# Fitting a nanobody to a SufE family protein

The target was a SufE family protein from *Proteiniphilum* sp., possibly a single domain of it. Its site was a mostly helical surface that mixed hydrophobic and acidic side chains.

Target sequence: MTLKDYQDLFVDEFALFDQWSDKYNLLIEYADSSPRRLTQDLLRHRISNCLSRTYFRAENIDGMISIEGWSNSSIMHGLIVYIKKMFHNIPVQDLREVPIDFHVRSGLVDHVTPFRKAAILEIIERINVLLENKT

Starting nanobody (VHH): EVQLQESGGGLVQAGGSLRLSCAASGSISSFFSMGWYRQAPGKQREVVAVIFGKGLIYYVDSVKGRFTISRDNAKNTVYLQMNSLKPEDTAVYYCNVRDFRGLLRSEWGKGTLVTVSS

Co-folded model of the target and the binder:
């Protein structure tokens, strides 16, 4: 699966459901797909534009994207779980060719509250800035 | 490794009922989702119904109220109860599963034919 394939799958699965309550339940299904684990290292990486307790870290490790994150909001945590799988074993250079747009294409950022939108955009920006970092 | 075995297809008169089963075997943990897809001759494969681990369910509009998806987690089996069958339900029905470890790592059954005569 490529980064494009993961984004297309997110958009397609969101589109299965007409009601936003069901779309949020899909995010909760993602949150419950793995154990939630909050590490000490992650506490230093709080998302500043989120009303919930949300932590997110993106790193360039040997040219590869590495994602960790956690939230006490099941909706935000489900999004973070999906993002972590989306970028699993993805080279940082792939961001040059494949922009991150699943959050716009799905309608998610246009539907949520302004604080949640700002939090999602902050998460995406932390990934995008990896292209600017030196090796 | 996951192996899928579908059963319950066949020929039925319009207005009749069939129950499809799909048992998963092999190296199995809990599944993120289990579902049914169908492909009629000359058509693209379409999603029919999907059931998720916490009970979220999707049905395509054309089967709502007639078809019921369910799962038995102890048996790793998904079912599709098909009532009030119509000739347009004629297709090969495919089972699909996705596990929690890989949201995009899915397995497909070989399909079971459902034929609904008028």
């Amino acid at each position: 699966m490529t980064l494009k394939d993961y984004q297309d799958l997110f958009v397609d699965e969101f589109a299965l459901f007409d009601q936003w309550s069901d779309k949020y339940n899909l995010l909760i299904e993602y949150a419950d797909s793995s154990p939630r684990r909050l590490t000490q290292d992650l506490l230093r990486h709080r998302i500043s534009n989120c009303l919930s307790r949300t932590y997110f870290r993106a790193e360039n490790i040997d040219g590869m994207i590495s994602i960790e994150g956690w939230s006490n909001s099941s909706i935000m945590h489900g999004l973070i779980v999906y993002i972590k799988k989306m970028f699993h074993n993805i080279p940082v250079q792939d961001l040059r060719e494949v922009p991150i747009d699943f959050h716009v294409r799905s309608g998610l950022v246009d539907h949520v509250t302004p604080f949640r939108k700002a939090a999602i955009l902050e998460i995406i920006e932390r990934i995008n800035v990896l292209l600017e970092n030196k090796t | 490794e996951v192996q899928l075995q579908e059963s319950g297809g066949g020929l039925v008169q319009a207005g009749g009922s069939l129950r499809l089963s799909c048992a998963a075997s092999g190296s199995i943990s809990s599944f993120f989702s289990m579902g049914w897809y169908r492909q009629a001759p000359g058509k693209q494969r379409e999603v029919v119904a999907v059931i998720f681990g916490k009970g979220l369910i999707y049905y395509v509009d054309s089967v709502k109220g007639r078809f019921t998806i369910s799962r038995d987690n102890a048996k790793n089996t998904v079912y599709l109860q098909m009532n009030s069958l119509k000739p347009e339900d004629t297709a090969v029905y495919y089972c699909n599963v996705r596990d929690f470890r890989g949201l995009l790592r899915s397995e497909w059954g070989k399909g079971t034919l459902v034929t609904v005569s008028s």

Residues were numbered sequentially along each chain, without an antibody scheme. All structures and binding outcomes were computed, and none was measured.

In the starting model, the nanobody's CDR2 (F52, G53, K54, L56 and Y58) lay around target F17, L26 and E29, and F32 of CDR1 rested on target E29 and Y30. In CDR3, R98 paired with target E13, the F100 and R101 backbones bonded to target K85, and L104 met target M1, Y6 and L9. Each mutant was built on and compared with the reference, meaning the best design up to that point.

## CDR2 and the surface around target F17

Mutant G53D+L56I+L104F was flagged as far down in predicted affinity. In the reference, the G53 backbone had bonded to target E29, L56 had nestled among target F17, D22, N25, L26 and E29, and L104 had covered the target's N-terminal region. The mutant could not be placed reliably, so contacts could not explain the loss.

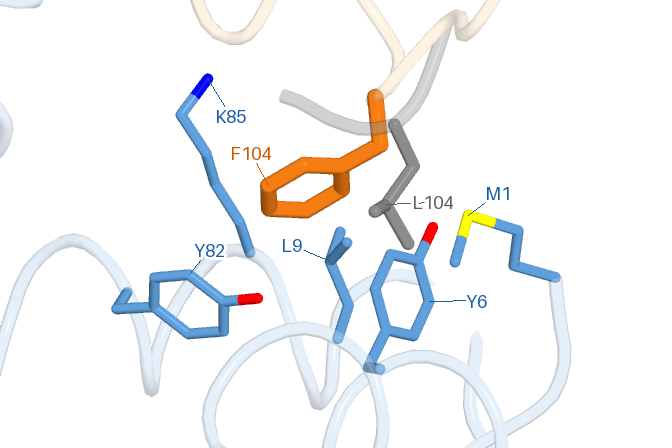
L104F is shown near target Y6, L9 and Y82, with the old side chain gray, the new one orange and target residues blue. Here and below, any dashes link polar atoms that lie close in one sampled model; the text follows the consensus of the predictions, so the two can differ.

For F52Y+Y58H, the computed call was far better, and this mutant became the reference. Y52 kept the ring contacts with target F17, L26 and E29, while adding packing and a hydrogen bond to target E13, whose carboxylate suits a hydroxyl donor. H58 stayed against target L16 and F17 and bonded to the L16 backbone. Binder K54 also gained a salt bridge to target D32. The added polar pairings plausibly helped, although neither mutation was tested alone.

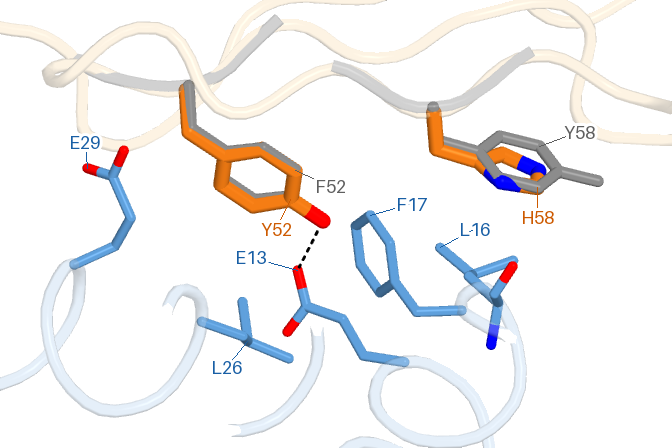
F52Y and Y58H are shown with target E13, L16 and F17.

The predicted outcome of L56F+L103P was a large loss of affinity. F56 retained only target N25 from the leucine's broad contact, and P103 grazed target Y6 where L103 had rested on target H88. Binder Y52 also lost target E13 and F17. The bulkier ring may have displaced CDR2, though proline could also have distorted CDR3.

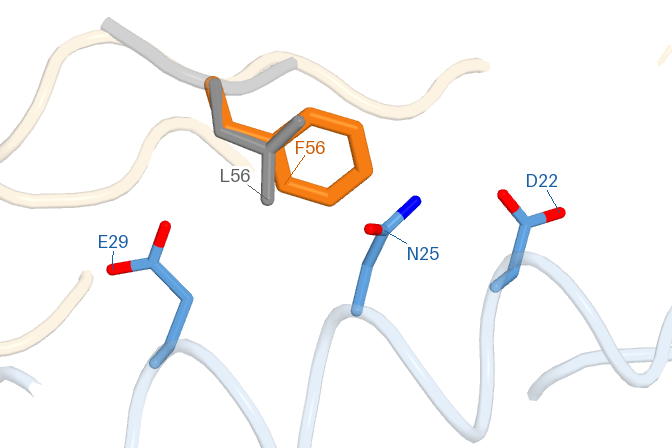
L56F is shown near target D22, N25 and E29, with the old binder laid onto the new pose.

Mutant L56I+H58Y+F100R registered a drop in predicted affinity. The β-branched I56 no longer reached target D22 or L26, suggesting that shape mattered as well as hydrophobicity. Y58 kept its packing but lost the bond to target L16. R100 bonded to the backbone of target D32 but gave up target Y30 and K85. Any of these changes could have contributed.

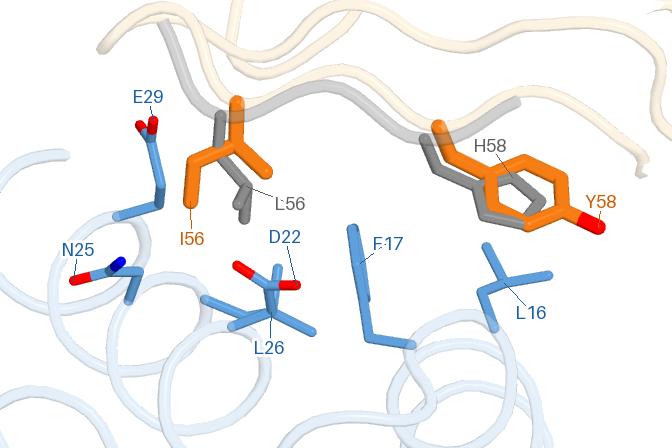
L56I and H58Y are shown with target L16, F17, D22 and L26.

K54R+H58F was called better in the prediction and became the reference. R54 preserved the lysine's backbone bond to target E29 and salt bridge to target D32, and its longer side chain also reached target I28. F58 remained on target L16 and F17 without the histidine's hydrogen bond, so that bond appeared dispensable on this hydrophobic patch.

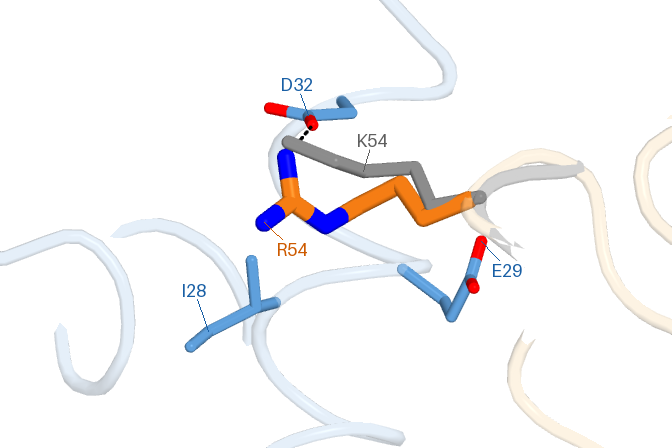
K54R is shown with target I28, E29 and D32.

## CDR3 and the surface around target K85

For R98D+F100S, the outcome was a loss of predicted affinity. Aspartate removed the salt bridge from binder R98 to target E13, substituting a charge that a glutamate would tend to repel. S100 made no lasting contact, whereas F100 had lain against target Y30, S33, V81 and K85 and bonded to K85 through its backbone. The two effects could not be separated.

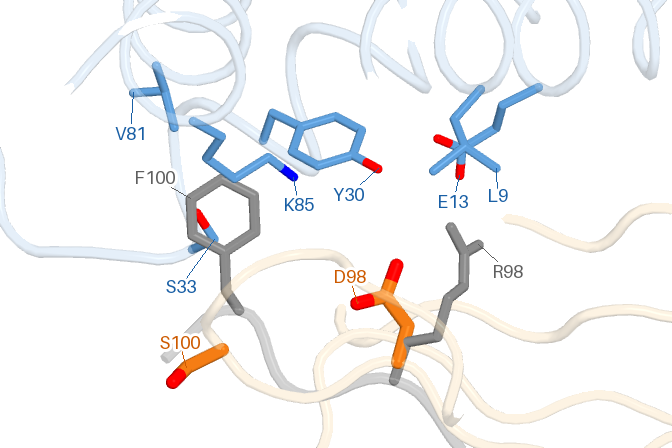
R98D and F100S are shown with target E13, Y30, V81 and K85.

Modelled affinity was also down for R54M+F100Y+L103N. The neutral M54 kept the backbone bond to target E29 but lost the salt bridge to target D32 and the contact with target I28. Y100 touched only target S33. N103 lost both the backbone bond to target Y6 and the packing on target H88, so the interface thinned at all three positions.

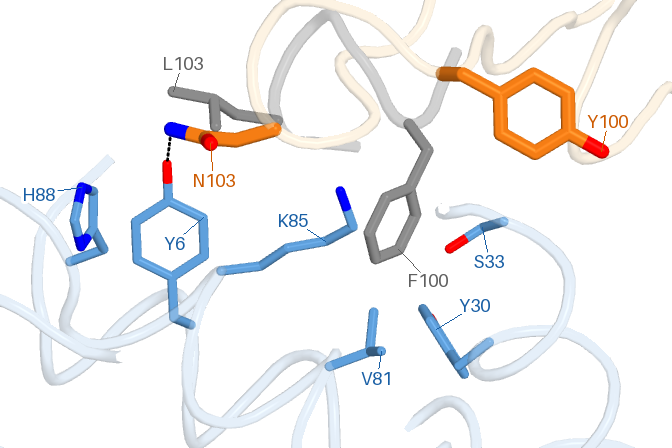
F100Y and L103N are shown with target Y6, S33, K85 and H88.

For Y52F+F100Y+L104G, the computed call was far worse. Removing the hydroxyl at binder position 52 ended its contact with target E13, although the other ring contacts survived. Y100 kept its backbone bond to target K85 but packed only against target S33. G104 had no side chain to replace the leucine on target L9 and Y82. Both polar and hydrophobic losses probably counted.

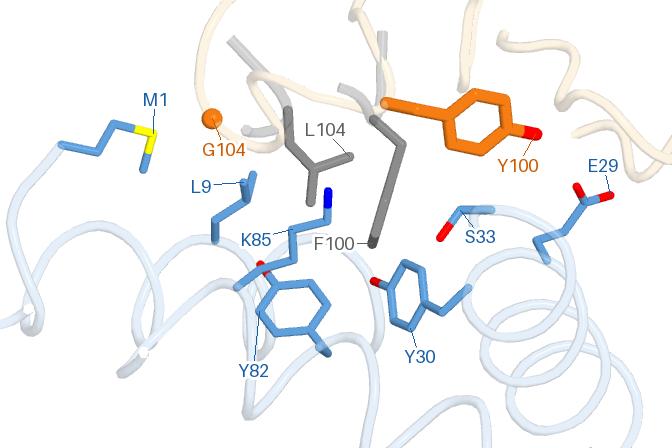
F100Y and L104G are shown with target L9, S33, Y82 and K85.

## CDR1 and CDR2 around target E29

F32Y+R54F gave a large predicted loss of affinity. Binder Y32 formed hydrogen bonds to target E13 and Y30 but left target E29. F54 still lay on target E29 and D32, without the salt bridge or the reach to target I28. New hydrogen bonds must repay the cost of stripping water from polar groups, and these apparently did not offset the losses.

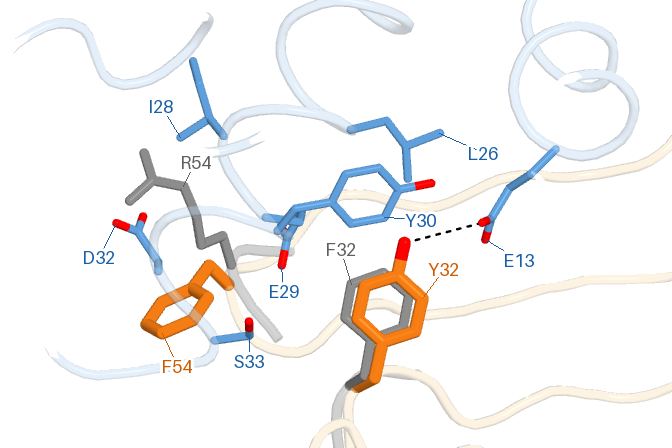
F32Y and R54F are shown with target E13, E29, Y30 and D32.

Mutant F32T+F58E was flagged as sharply down in expected affinity. It removed two rings, one from target E29 and Y30 and the other from target L16 and F17. Threonine covers less surface, and glutamate is a poor partner for a hydrophobic patch. These remained chemical inferences, because no dependable binding geometry emerged.

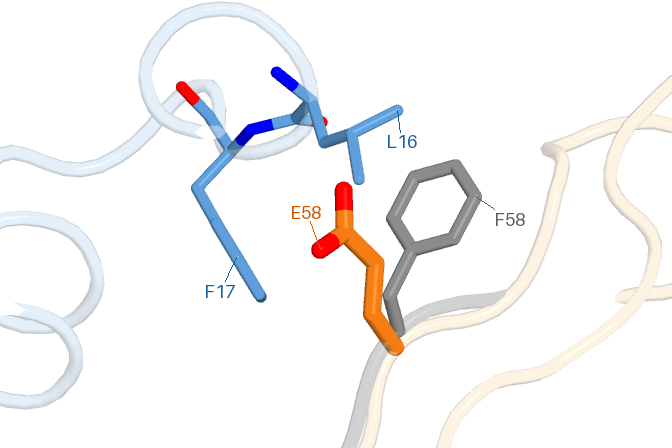
F58E is shown near target L16 and F17, with the mutant laid onto the earlier design's pose.

The prediction called G53S+R54G+L56N far worse. Binder positions 53 and 54 lost their hold on the target, including both backbone bonds to E29 and the salt bridge to D32. The polar N56 bonded to target E29 but abandoned the leucine's other partners. The nanobody shifted, and its Y52 left target E13 and F17, suggesting that this stretch of CDR2 helped set the orientation.

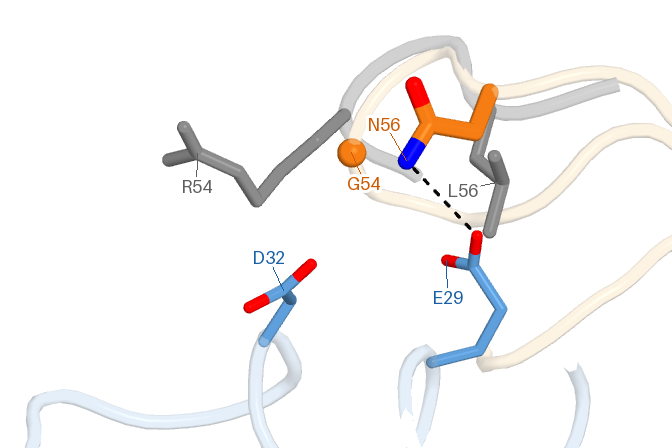
R54G and L56N are shown near target E29 and D32, with the old binder laid onto the new pose.

For F32L+Y52H, the predicted outcome was a large fall in affinity. Both original rings had pressed against target E29, and binder Y52 had bonded to target E13. The smaller replacements might not have spanned that surface, but the modelled complex was too uncertain to show this.

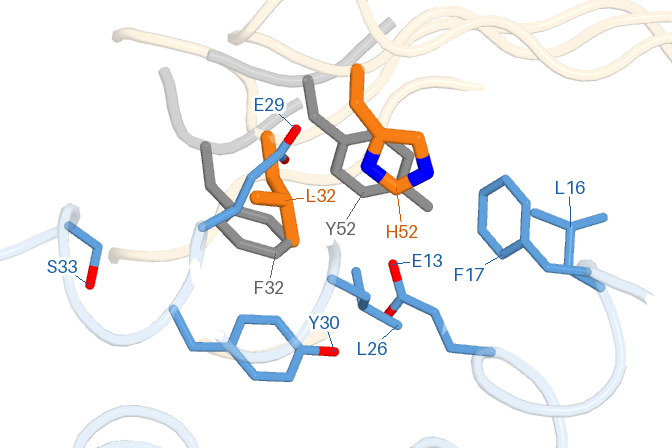
F32L and Y52H are shown with target E13, F17, E29 and Y30.

## The rim and its neighbouring contacts

Predicted affinity went up for F31I+G102N+R105E, which became the reference. None of the three original residues had made a stable target contact, and afterwards only N102 brushed target Y6. Their neighbours rearranged: binder L103 traded target H88 and a backbone bond to target Y6 for packing on Y6, while binder L104 left target Y82 and gained target T2 and D5. An indirect effect on loop shape was possible, but the contacts gave no clear explanation.

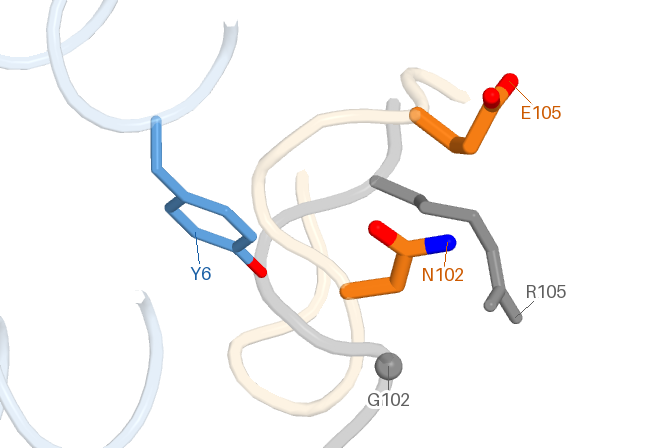
G102N and R105E are shown with target Y6.

For Y52I+R101Q+L103Y, the modelled verdict was far worse. I52 retained target F17 and L26 but lost E13 and E29, and binder G53 and L56 also lost their interactions with target E29. Q101, like the arginine, only skimmed target K85, while Y103 gained packing on target K85 and H88. The disturbance of CDR2 seemed the likeliest cause, though it was not isolated.

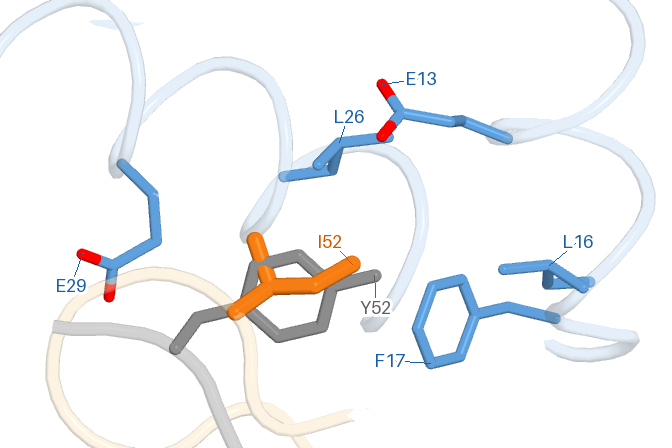
Y52I is shown with target E13, F17, L26 and E29.

I57M+F100Y resulted in a predicted loss of affinity. Binder position 57 had only a glancing contact with target F17, before and after. Y100 kept target S33 and the backbone bond to target K85 but no longer packed against V81 or K85. Its hydroxyl may have been hard to accommodate there, although an effect of methionine could not be excluded.

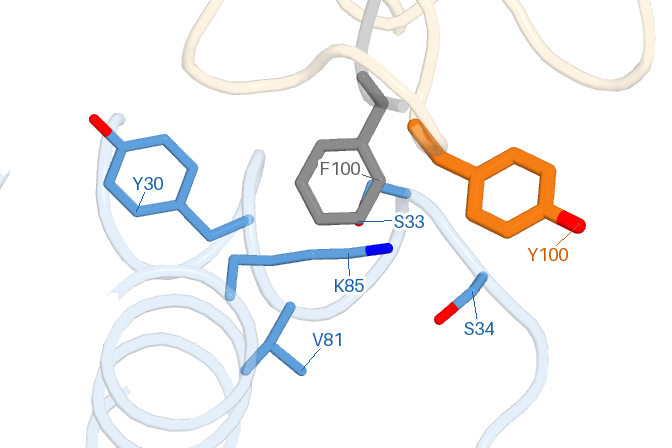
F100Y is shown with target S33, V81 and K85.

For G53S+F100G, predicted affinity was essentially flat, and the reference was retained. S53 and G100 preserved the backbone bonds to target E29 and K85, respectively. The ring's packing disappeared, but binder F32 reached target S33, and binder G55 and N102 gained hydrogen bonds to target E29 and Y6, respectively. These gains may have compensated, and the result argued against a strict need for a ring at position 100.

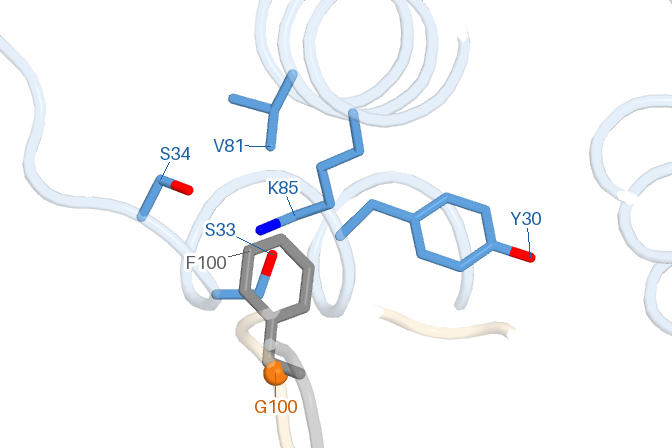
F100G is shown with target Y30, S33, V81 and K85.

## The whole interface

The best design carried F31I+F52Y+K54R+Y58F+G102N+R105E relative to the start. It was predicted to bind far better than the starting nanobody, and its interface was modelled with confidence.

Final nanobody: EVQLQESGGGLVQAGGSLRLSCAASGSISSIFSMGWYRQAPGKQREVVAVIYGRGLIFYVDSVKGRFTISRDNAKNTVYLQMNSLKPEDTAVYYCNVRDFRNLLESEWGKGTLVTVSS

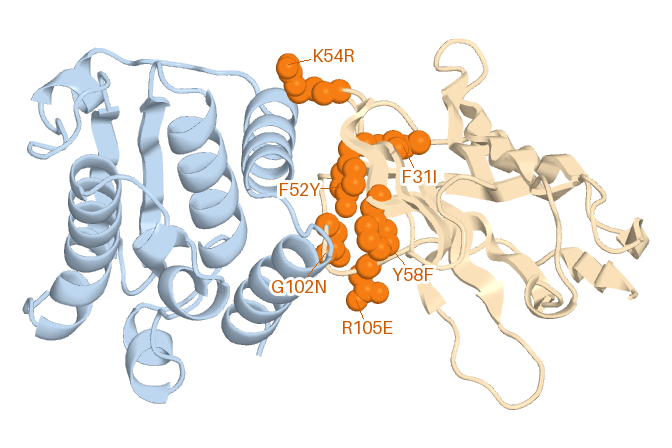
The final complex is shown with the target pale blue, the binder pale orange and the side chains that differ from the start as orange spheres.

Because every mutant combined mutations, the preferences at single positions were inferences. The predictions favored an interface carried by CDR2, with tyrosine at 52 to cover target F17 and L26 and bond to E13, arginine at 54 to pair with target D32, and backbone bonds from 53 and 54 to target E29. They also favored leucine at 56, an aromatic ring at 58 over target L16 and F17, and phenylalanine at CDR1 position 32. In CDR3, they supported arginine at 98 opposite target E13, leucines at 103 and 104 near target Y6 and L9, and phenylalanine at 100, although glycine was tolerated there alongside G53S.

The combinations to avoid, by the same predictions, were those that replaced binder F32 or L56, removed the positive charge at 54 or 98, gave up the tyrosine at 52, placed an acid at 58, or put tyrosine, serine or arginine at 100.